# A helical minibinder against a Spo0A homolog

The target was a stage 0 sporulation protein A homolog from Acetobacterium, possibly a single domain of the full protein.

Target sequence: MNNQIACYIADDSSLIRKIMSGICDEMGLSVLAEYENGDSMYESLTMLERTSPDVIFLDINMPGRSGKDLLDLLLDLNPEFIIIIVSSVDDTLLIKECLELGASNFIHKNTGKNAMKEIITTTLKNNGLV

The site centred on a target strand, Asn105 to His108. On one side lay a helix bearing Thr92, Leu93 and Lys96, and on the other a loop, Asn110 to Gly112, leading into a helix bearing Asn114, Glu118 and Ile119. An 80-residue minibinder met this surface mainly with its helices 1 and 2.

Starting binder: MTEKQKKLLSVSRQQLDAFLKASGQFESEEEFLAAAMALASFLADIIAYYENGTGSPAEEEMARQAEEMMDEVVEEYLAR

Predicted starting complex, target first:
Amino acid sequence: MNNQIACYIADDSSLIRKIMSGICDEMGLSVLAEYENGDSMYESLTMLERTSPDVIFLDINMPGRSGKDLLDLLLDLNPEFIIIIVSSVDDTLLIKECLELGASNFIHKNTGKNAMKEIITTTLKNNGLV
Amino acid sequence: MTEKQKKLLSVSRQQLDAFLKASGQFESEEEFLAAAMALASFLADIIAYYENGTGSPAEEEMARQAEEMMDEVVEEYLAR
């Protein structure tokens, strides 16, 4: 019936969540859930409260549990999750570590909308979803 | 090169290609500059990281390829 690619967005900024959700809508991706903190998202996934996503947009700068630690937990839960890191421009070494741990790609928070769409498109293609 | 190094170069090239494809579609010069500076900062950190590494051929190649990508960002900025 509905074959849309399903997404979660985890970011503590309501502005970033609105921007990412708007981009997903424009690309025909289904945003199933948004989270202000990573622990709430992880708990939801382990308790099967919702349909699991294909793609997770993960802010590595959220307060609380480090985004890198959450990335490990998510990939332990499902190694097939396509995780795209959302980060500030100052986090190059953390981005590198996340990529080494299995994140699929990254988006800088202040990159323009069309560059974000190109990065998402390439990531989906490389993972066989489009 | 290691698989981790290949992954980093591949993702870096994807970032550059996305920037280049989007270049004519930024809504303002400020948005374009922010995107160019973000990518340039990321590449500069990669260059510095590997230029200050062990000096191995693989690390030198990482820095060289990141420098080539940086040149492409600069060329796109100047062509605008």

Every structure and outcome here was computed, and none was checked by experiment. Each variant was built on the incumbent, the best design up to that point, and compared with it.

## The Lys96 helix and the central strand

We began with p.Tyr49Phe in binder helix 2, where the tyrosine rested against the target's Leu93 and Lys96. Predicted affinity was essentially unchanged, and the starting design stayed. Phenylalanine kept the Lys96 contact but not the one with Leu93, so the hydroxyl seemed dispensable in this background.

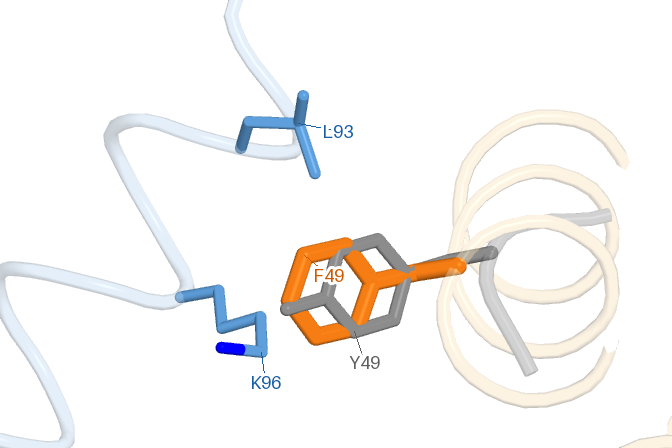
The p.Tyr49Phe substitution beside target Leu93 and Lys96, with the old side chain in gray, the new one in orange and target residues in blue. Here and below, any dashes link polar atoms that lie close in one sampled model; some don't hold up in repeat predictions, and the text doesn't count them.

Next came p.Lys4Gly/p.Leu8Thr/p.Glu31Gly. In binder helix 1, Lys4 lay against target Glu100 and Leu8 against Lys96, while Glu31 in helix 2 touched Gly112. The variant underperformed in silico and was dropped. It could not be placed reliably on the target. Glycine and threonine generally support helices poorly, and these side chains offered less packing surface, but no single substitution could be blamed.

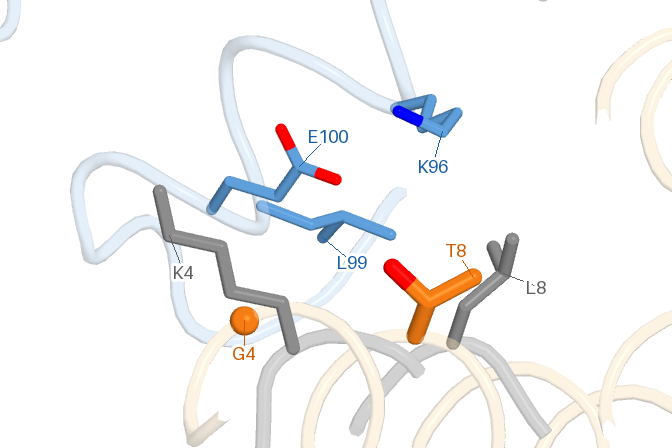
The p.Leu8Thr and p.Lys4Gly substitutions with target Lys96, Leu99 and Glu100.

The substitution p.Gln15Asn shortened a side chain in binder helix 1 by one methylene. Gln15 hydrogen-bonded to target Asn105 and the backbone of Phe106, and packed against Phe106 and Ile119. Predicted affinity was higher, and this variant became the incumbent. Asparagine kept the same partners, so the contacts alone did not explain the gain. Perhaps the shorter amide reached the strand with less strain or less loss of flexibility.

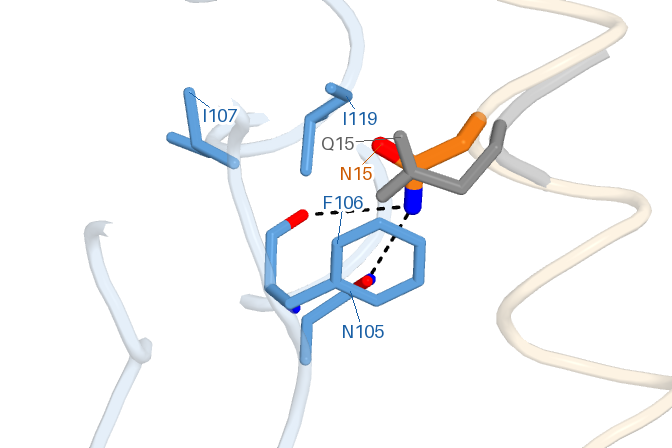
The p.Gln15Asn substitution with target Asn105, Phe106, Ile107 and Ile119.

On that background, p.Tyr49Phe was tried again, with the tyrosine now contacting only target Lys96. The predicted effect was negative, so tyrosine stayed. Phenylalanine still met Lys96, but binder Ala18 lost target Glu118, Phe26 lost Gly112, and Ala38 lost Val89. These distant losses suggested a shift in how the binder sat, which might explain why the same substitution fared differently here.

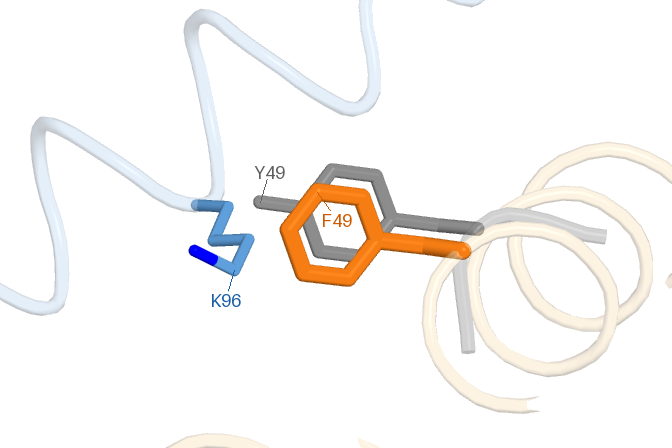
The p.Tyr49Phe substitution next to target Lys96.

## The binder's loop and the edges of the site

The variant p.Gln25Asn/p.Phe26Met/p.Glu31Pro altered the region joining the binder's helices 1 and 2. Gln25 hydrogen-bonded to and packed against target Asn114, while loop residue Phe26 and helix residue Glu31 touched Gly112. It was predicted to bind worse and was set aside. Asn25 only grazed Asn114, and neither Met26 nor Pro31 held a lasting contact, although binder Ile46 gained one with Thr92. A looser hold on this edge was the likely cause, with each substitution's share unknown.

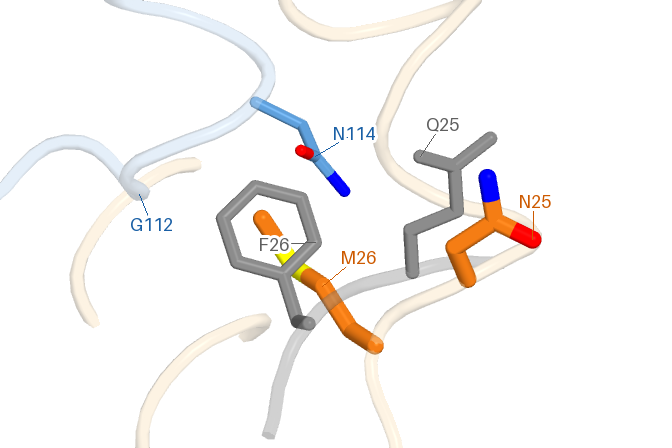
The p.Gln25Asn and p.Phe26Met substitutions with target Gly112 and Asn114.

With p.Ala22Arg, a long, charged side chain replaced a methyl group in binder helix 1 that sat against target Asn114 and Ala115. This was predicted to diminish binding sharply, and alanine was retained. No dependable binding arrangement emerged. The helices probably approached too closely here to admit arginine, even with the target's acidic Glu118 nearby.

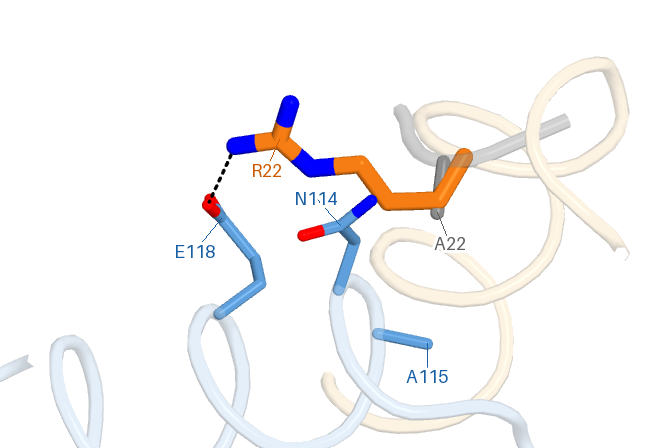
The p.Ala22Arg substitution with target Asn114, Ala115 and Glu118.

Then p.Ala38Ser added a hydroxyl in binder helix 2, where alanine touched target Val89 and His108. The variant tied with the incumbent in silico and was not adopted. Serine preserved that packing and added a hydrogen bond to Asn110. The bond may simply have repaid the cost of taking a hydroxyl out of water.

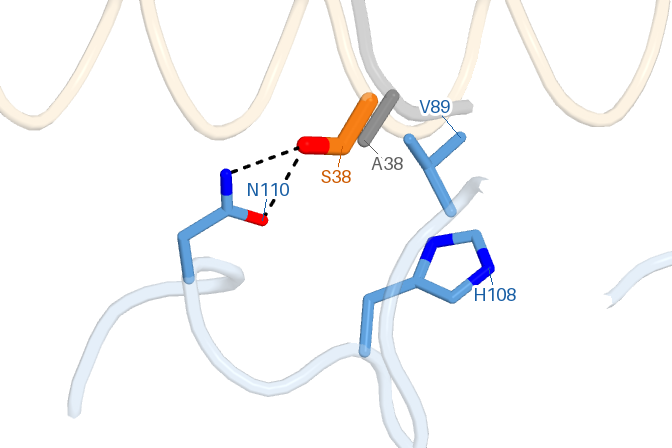
The p.Ala38Ser substitution with target Val89, His108 and Asn110.

Back in binder helix 1, p.Lys7Gly removed a side chain that hydrogen-bonded to the backbone of target Ala103 and lay against Ser104. Predicted affinity was far lower, and the incumbent stood. The variant had no well-defined position on the target. Lysine's amino group suits exposed backbone carbonyls, so glycine plausibly both removed an anchor and loosened the helix.

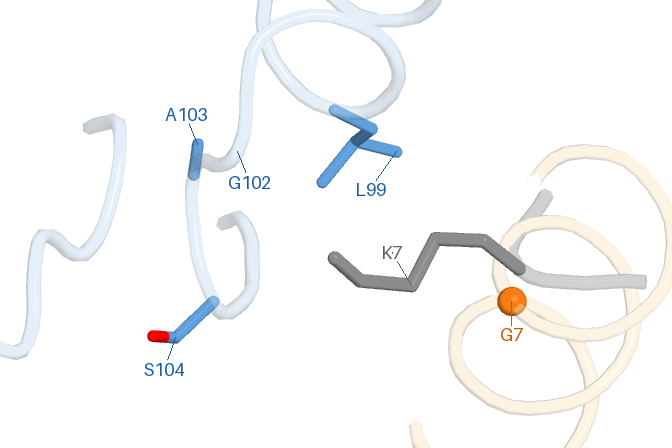
The p.Lys7Gly substitution with target Leu99, Gly102, Ala103 and Ser104.

In binder helix 2, p.Ala34Arg replaced a residue whose backbone hydrogen-bonded to target Asn110. It was predicted to boost binding greatly and became the incumbent. Yet arginine itself scarcely reached Asn110. Instead, binder Ala35 gained contact with target Thr111, Ile46 with Thr92, and Tyr49 with Leu93, while Phe26 slipped from Gly112. The benefit therefore looked indirect, perhaps a reseating of helix 2.

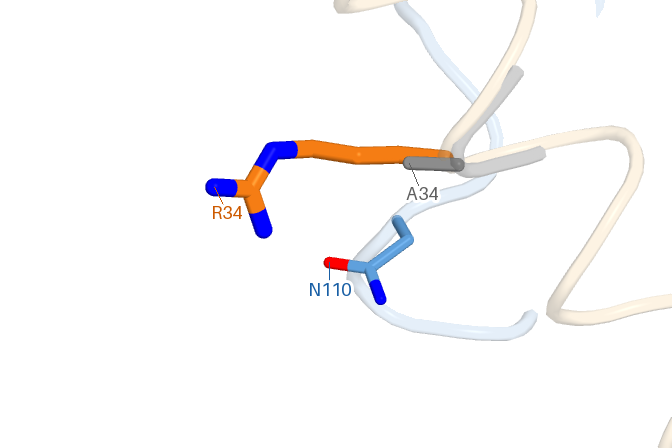
The p.Ala34Arg substitution beside target Asn110.

In the binder's loop, p.Phe26Tyr added a hydroxyl to a ring that now only skimmed target Thr111 and Gly112. The predicted effect was positive, and tyrosine was carried forward. It hydrogen-bonded to the backbone of Thr111, although binder Lys7 lost a bond to the backbone of Leu99. The hydroxyl likely turned a loose approach into a specific attachment, since a loop often leaves backbone groups free to pair.

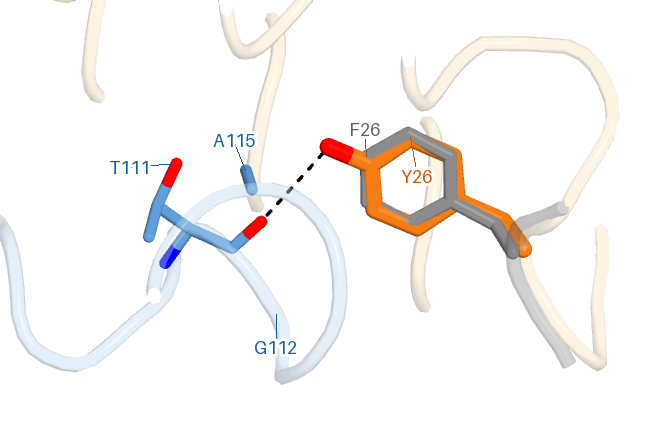
The p.Phe26Tyr substitution with target Thr111, Gly112 and Ala115.

## The flanking helices and the strand between them

The variant p.Lys21Thr/p.Gln25Ile/p.Tyr49Glu involved both flanks. Binder Lys21 lay against target Glu118, Gln25 hydrogen-bonded to Asn114, and Tyr49 covered Leu93 and Lys96. It underperformed badly in silico and was discarded. Thr21 still touched Glu118, Ile25 met Asn114 without a hydrogen bond, and Glu49 formed a salt bridge with Lys96 but left Leu93. That ion pair apparently could not offset the combined loss of a ring, an amide and a positive charge near Glu118, though their effects were not separated.

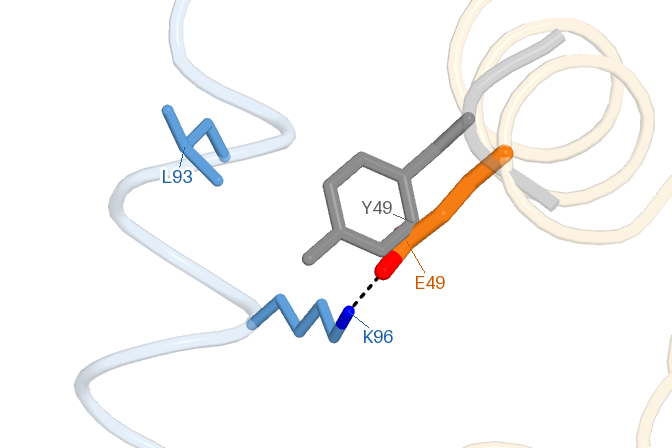
The p.Tyr49Glu substitution with target Leu93 and Lys96.

On its own, p.Tyr49Lys put a positive charge in place of the same ring over target Leu93 and Lys96. It was predicted to bind far worse, leaving the incumbent in place. Lys49 lost Leu93 and packed against Lys96, bringing like charges together. Elsewhere, binder Tyr26 gained packing with Thr111, and the Arg34 backbone bonded to Asn110. Repulsion and lost packing probably outweighed these gains. Taken together, the variants at position 49 pointed to an uncharged aromatic ring, preferably tyrosine.

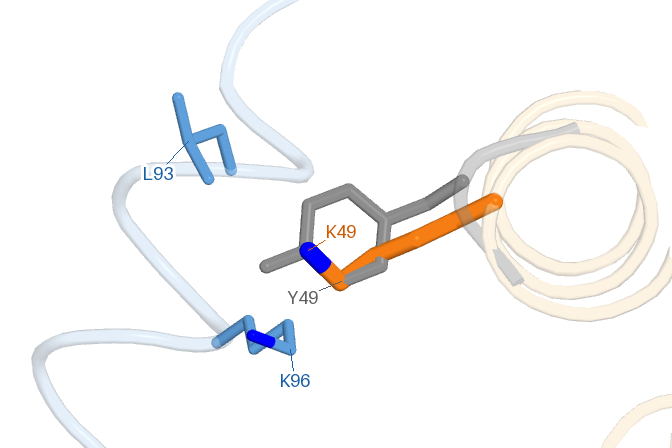
The p.Tyr49Lys substitution with target Leu93 and Lys96.

We then returned to p.Ala38Ser, with the binder's alanine now touching only target His108. Predicted affinity again held level, and alanine remained. Serine packed against Val89 and His108 and bonded to Asn110, while binder Lys7 regained its bond to the Leu99 backbone. In both backgrounds, then, an extra hydrogen bond brought no clear predicted benefit.

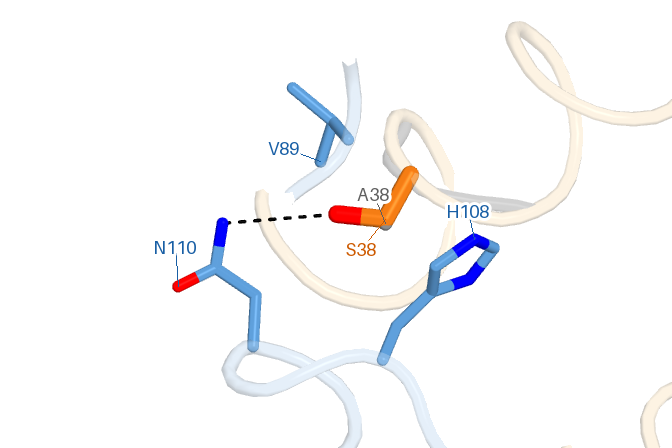
The p.Ala38Ser substitution among target Val89, His108 and Asn110.

The substitution p.Asn15Gln restored the original residue in binder helix 1. Asn15 was bonded to target Asn105 and the Phe106 backbone, and packed against Phe106 and Ile119. Predicted affinity was much lower, so asparagine stayed. Glutamine kept those partners, but binder Val11 lost target Asn105, Ala18 lost Ala115, and Tyr26 lost its bond to Thr111. The longer side chain may have held helix 1 slightly away, consistent with the earlier preference for asparagine.

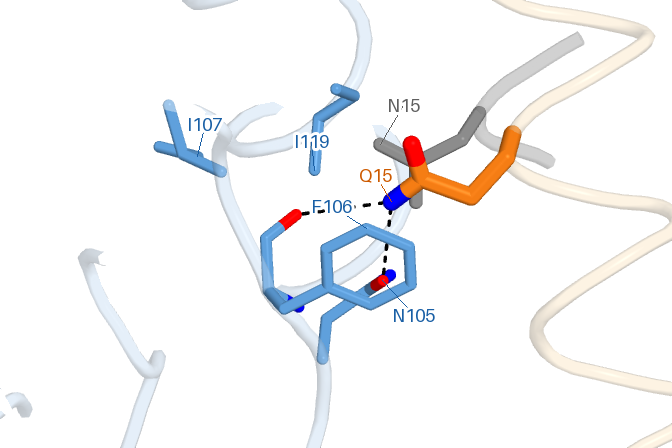
The p.Asn15Gln substitution with target Asn105, Phe106, Ile107 and Ile119.

## The margins of the binder's helices

The variant p.Ser12Thr/p.Ala40Leu/p.Glu51Phe changed binder residues with little direct involvement. Ser12 in helix 1 just brushed target Phe106, and Ala40 and Glu51 in helix 2 made no persistent target contact. It outperformed the incumbent in silico and replaced it. The new side chains were equally detached, but binder Lys7 now packed against target Leu99 and bonded to its backbone. Better packing within the binder was one possibility, although the contacts did not establish a cause or single out a substitution.

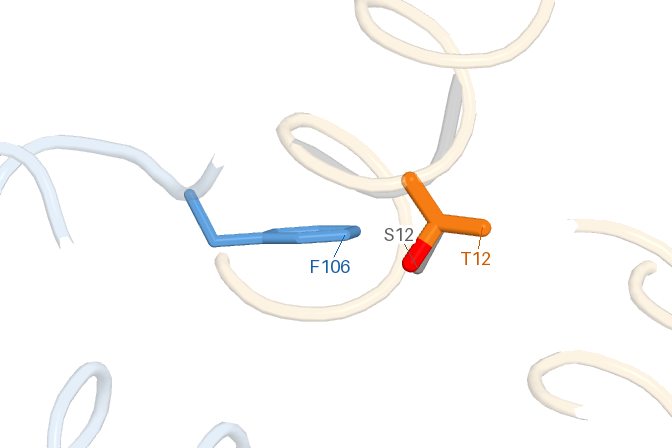
The p.Ser12Thr substitution near target Phe106.

With p.Ala35Leu, a larger hydrophobic residue replaced an alanine in binder helix 2 that sat against target Thr111. The predicted effect was strongly negative, and the variant was not kept. Leucine left Thr111 and only grazed Val89 and Asn110. Binder Leu8, Tyr26 and Leu39 gained packing with target Leu99, Thr111 and Phe106, respectively. However, Lys7 stopped packing against Leu99, Phe42 lost His108, and Asp45 lost its hydrogen bond to Thr92. The extra bulk probably levered helix 2 out of position.

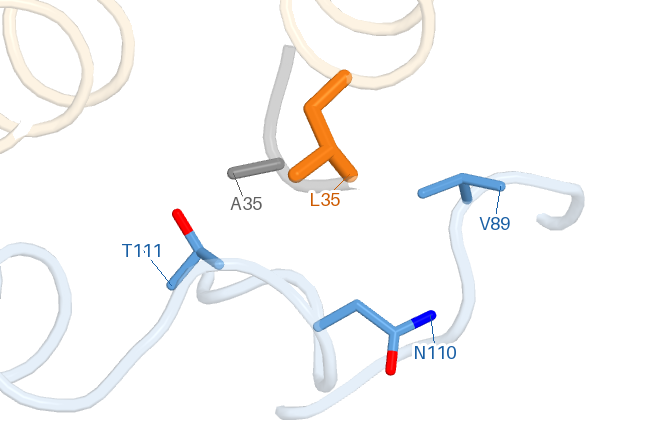
The p.Ala35Leu substitution with target Val89, Asn110 and Thr111.

## The interface as a whole

The best design carried p.Ser12Thr/p.Gln15Asn/p.Phe26Tyr/p.Ala34Arg/p.Ala40Leu/p.Glu51Phe. It was predicted to bind far better than the starting design, and its interface was modelled with confidence.

Final binder: MTEKQKKLLSVTRQNLDAFLKASGQYESEEEFLRAAMALLSFLADIIAYYFNGTGSPAEEEMARQAEEMMDEVVEEYLAR

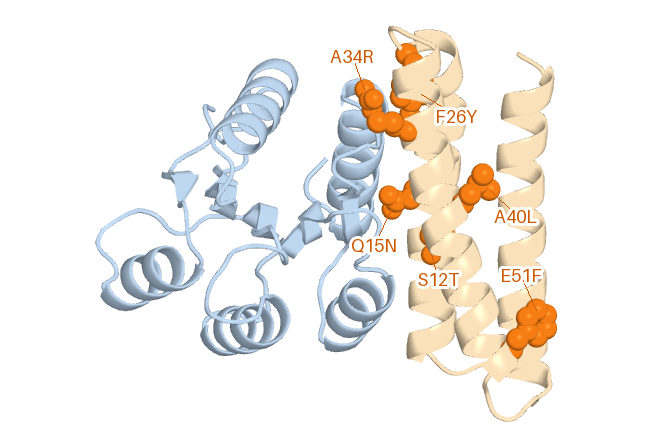
The whole final complex, with the target in pale blue, the binder in pale orange and side chains that differ from the start as orange spheres.

At the centre of this target, the predictions favored a short amide at binder position 15, bonded to target Asn105 and the Phe106 backbone. Around it, binder Val11 and Phe42 covered Phe106, Gln14 bonded to Asn105, and Asp45 bonded to Thr92, although these positions were never varied.

At the edges, they favored lysine at binder position 7 and tyrosine at 26, both reaching the target's backbone, and tyrosine at 49 over Leu93 and Lys96. Binder Lys21 paired with target Glu118 and Gln25 with Asn114, but these were changed only in combinations. Arginine at 34 and the group of Thr12, Leu40 and Phe51 were also favored, apparently for indirect reasons.

Where the proteins came close, the predictions favored small side chains: alanine at binder positions 22 and 35, and alanine or serine at 38. They argued against bulk at 22 or 35, glycine at 7, glutamine at 15, and a positive charge at 49 facing the target's Lys96.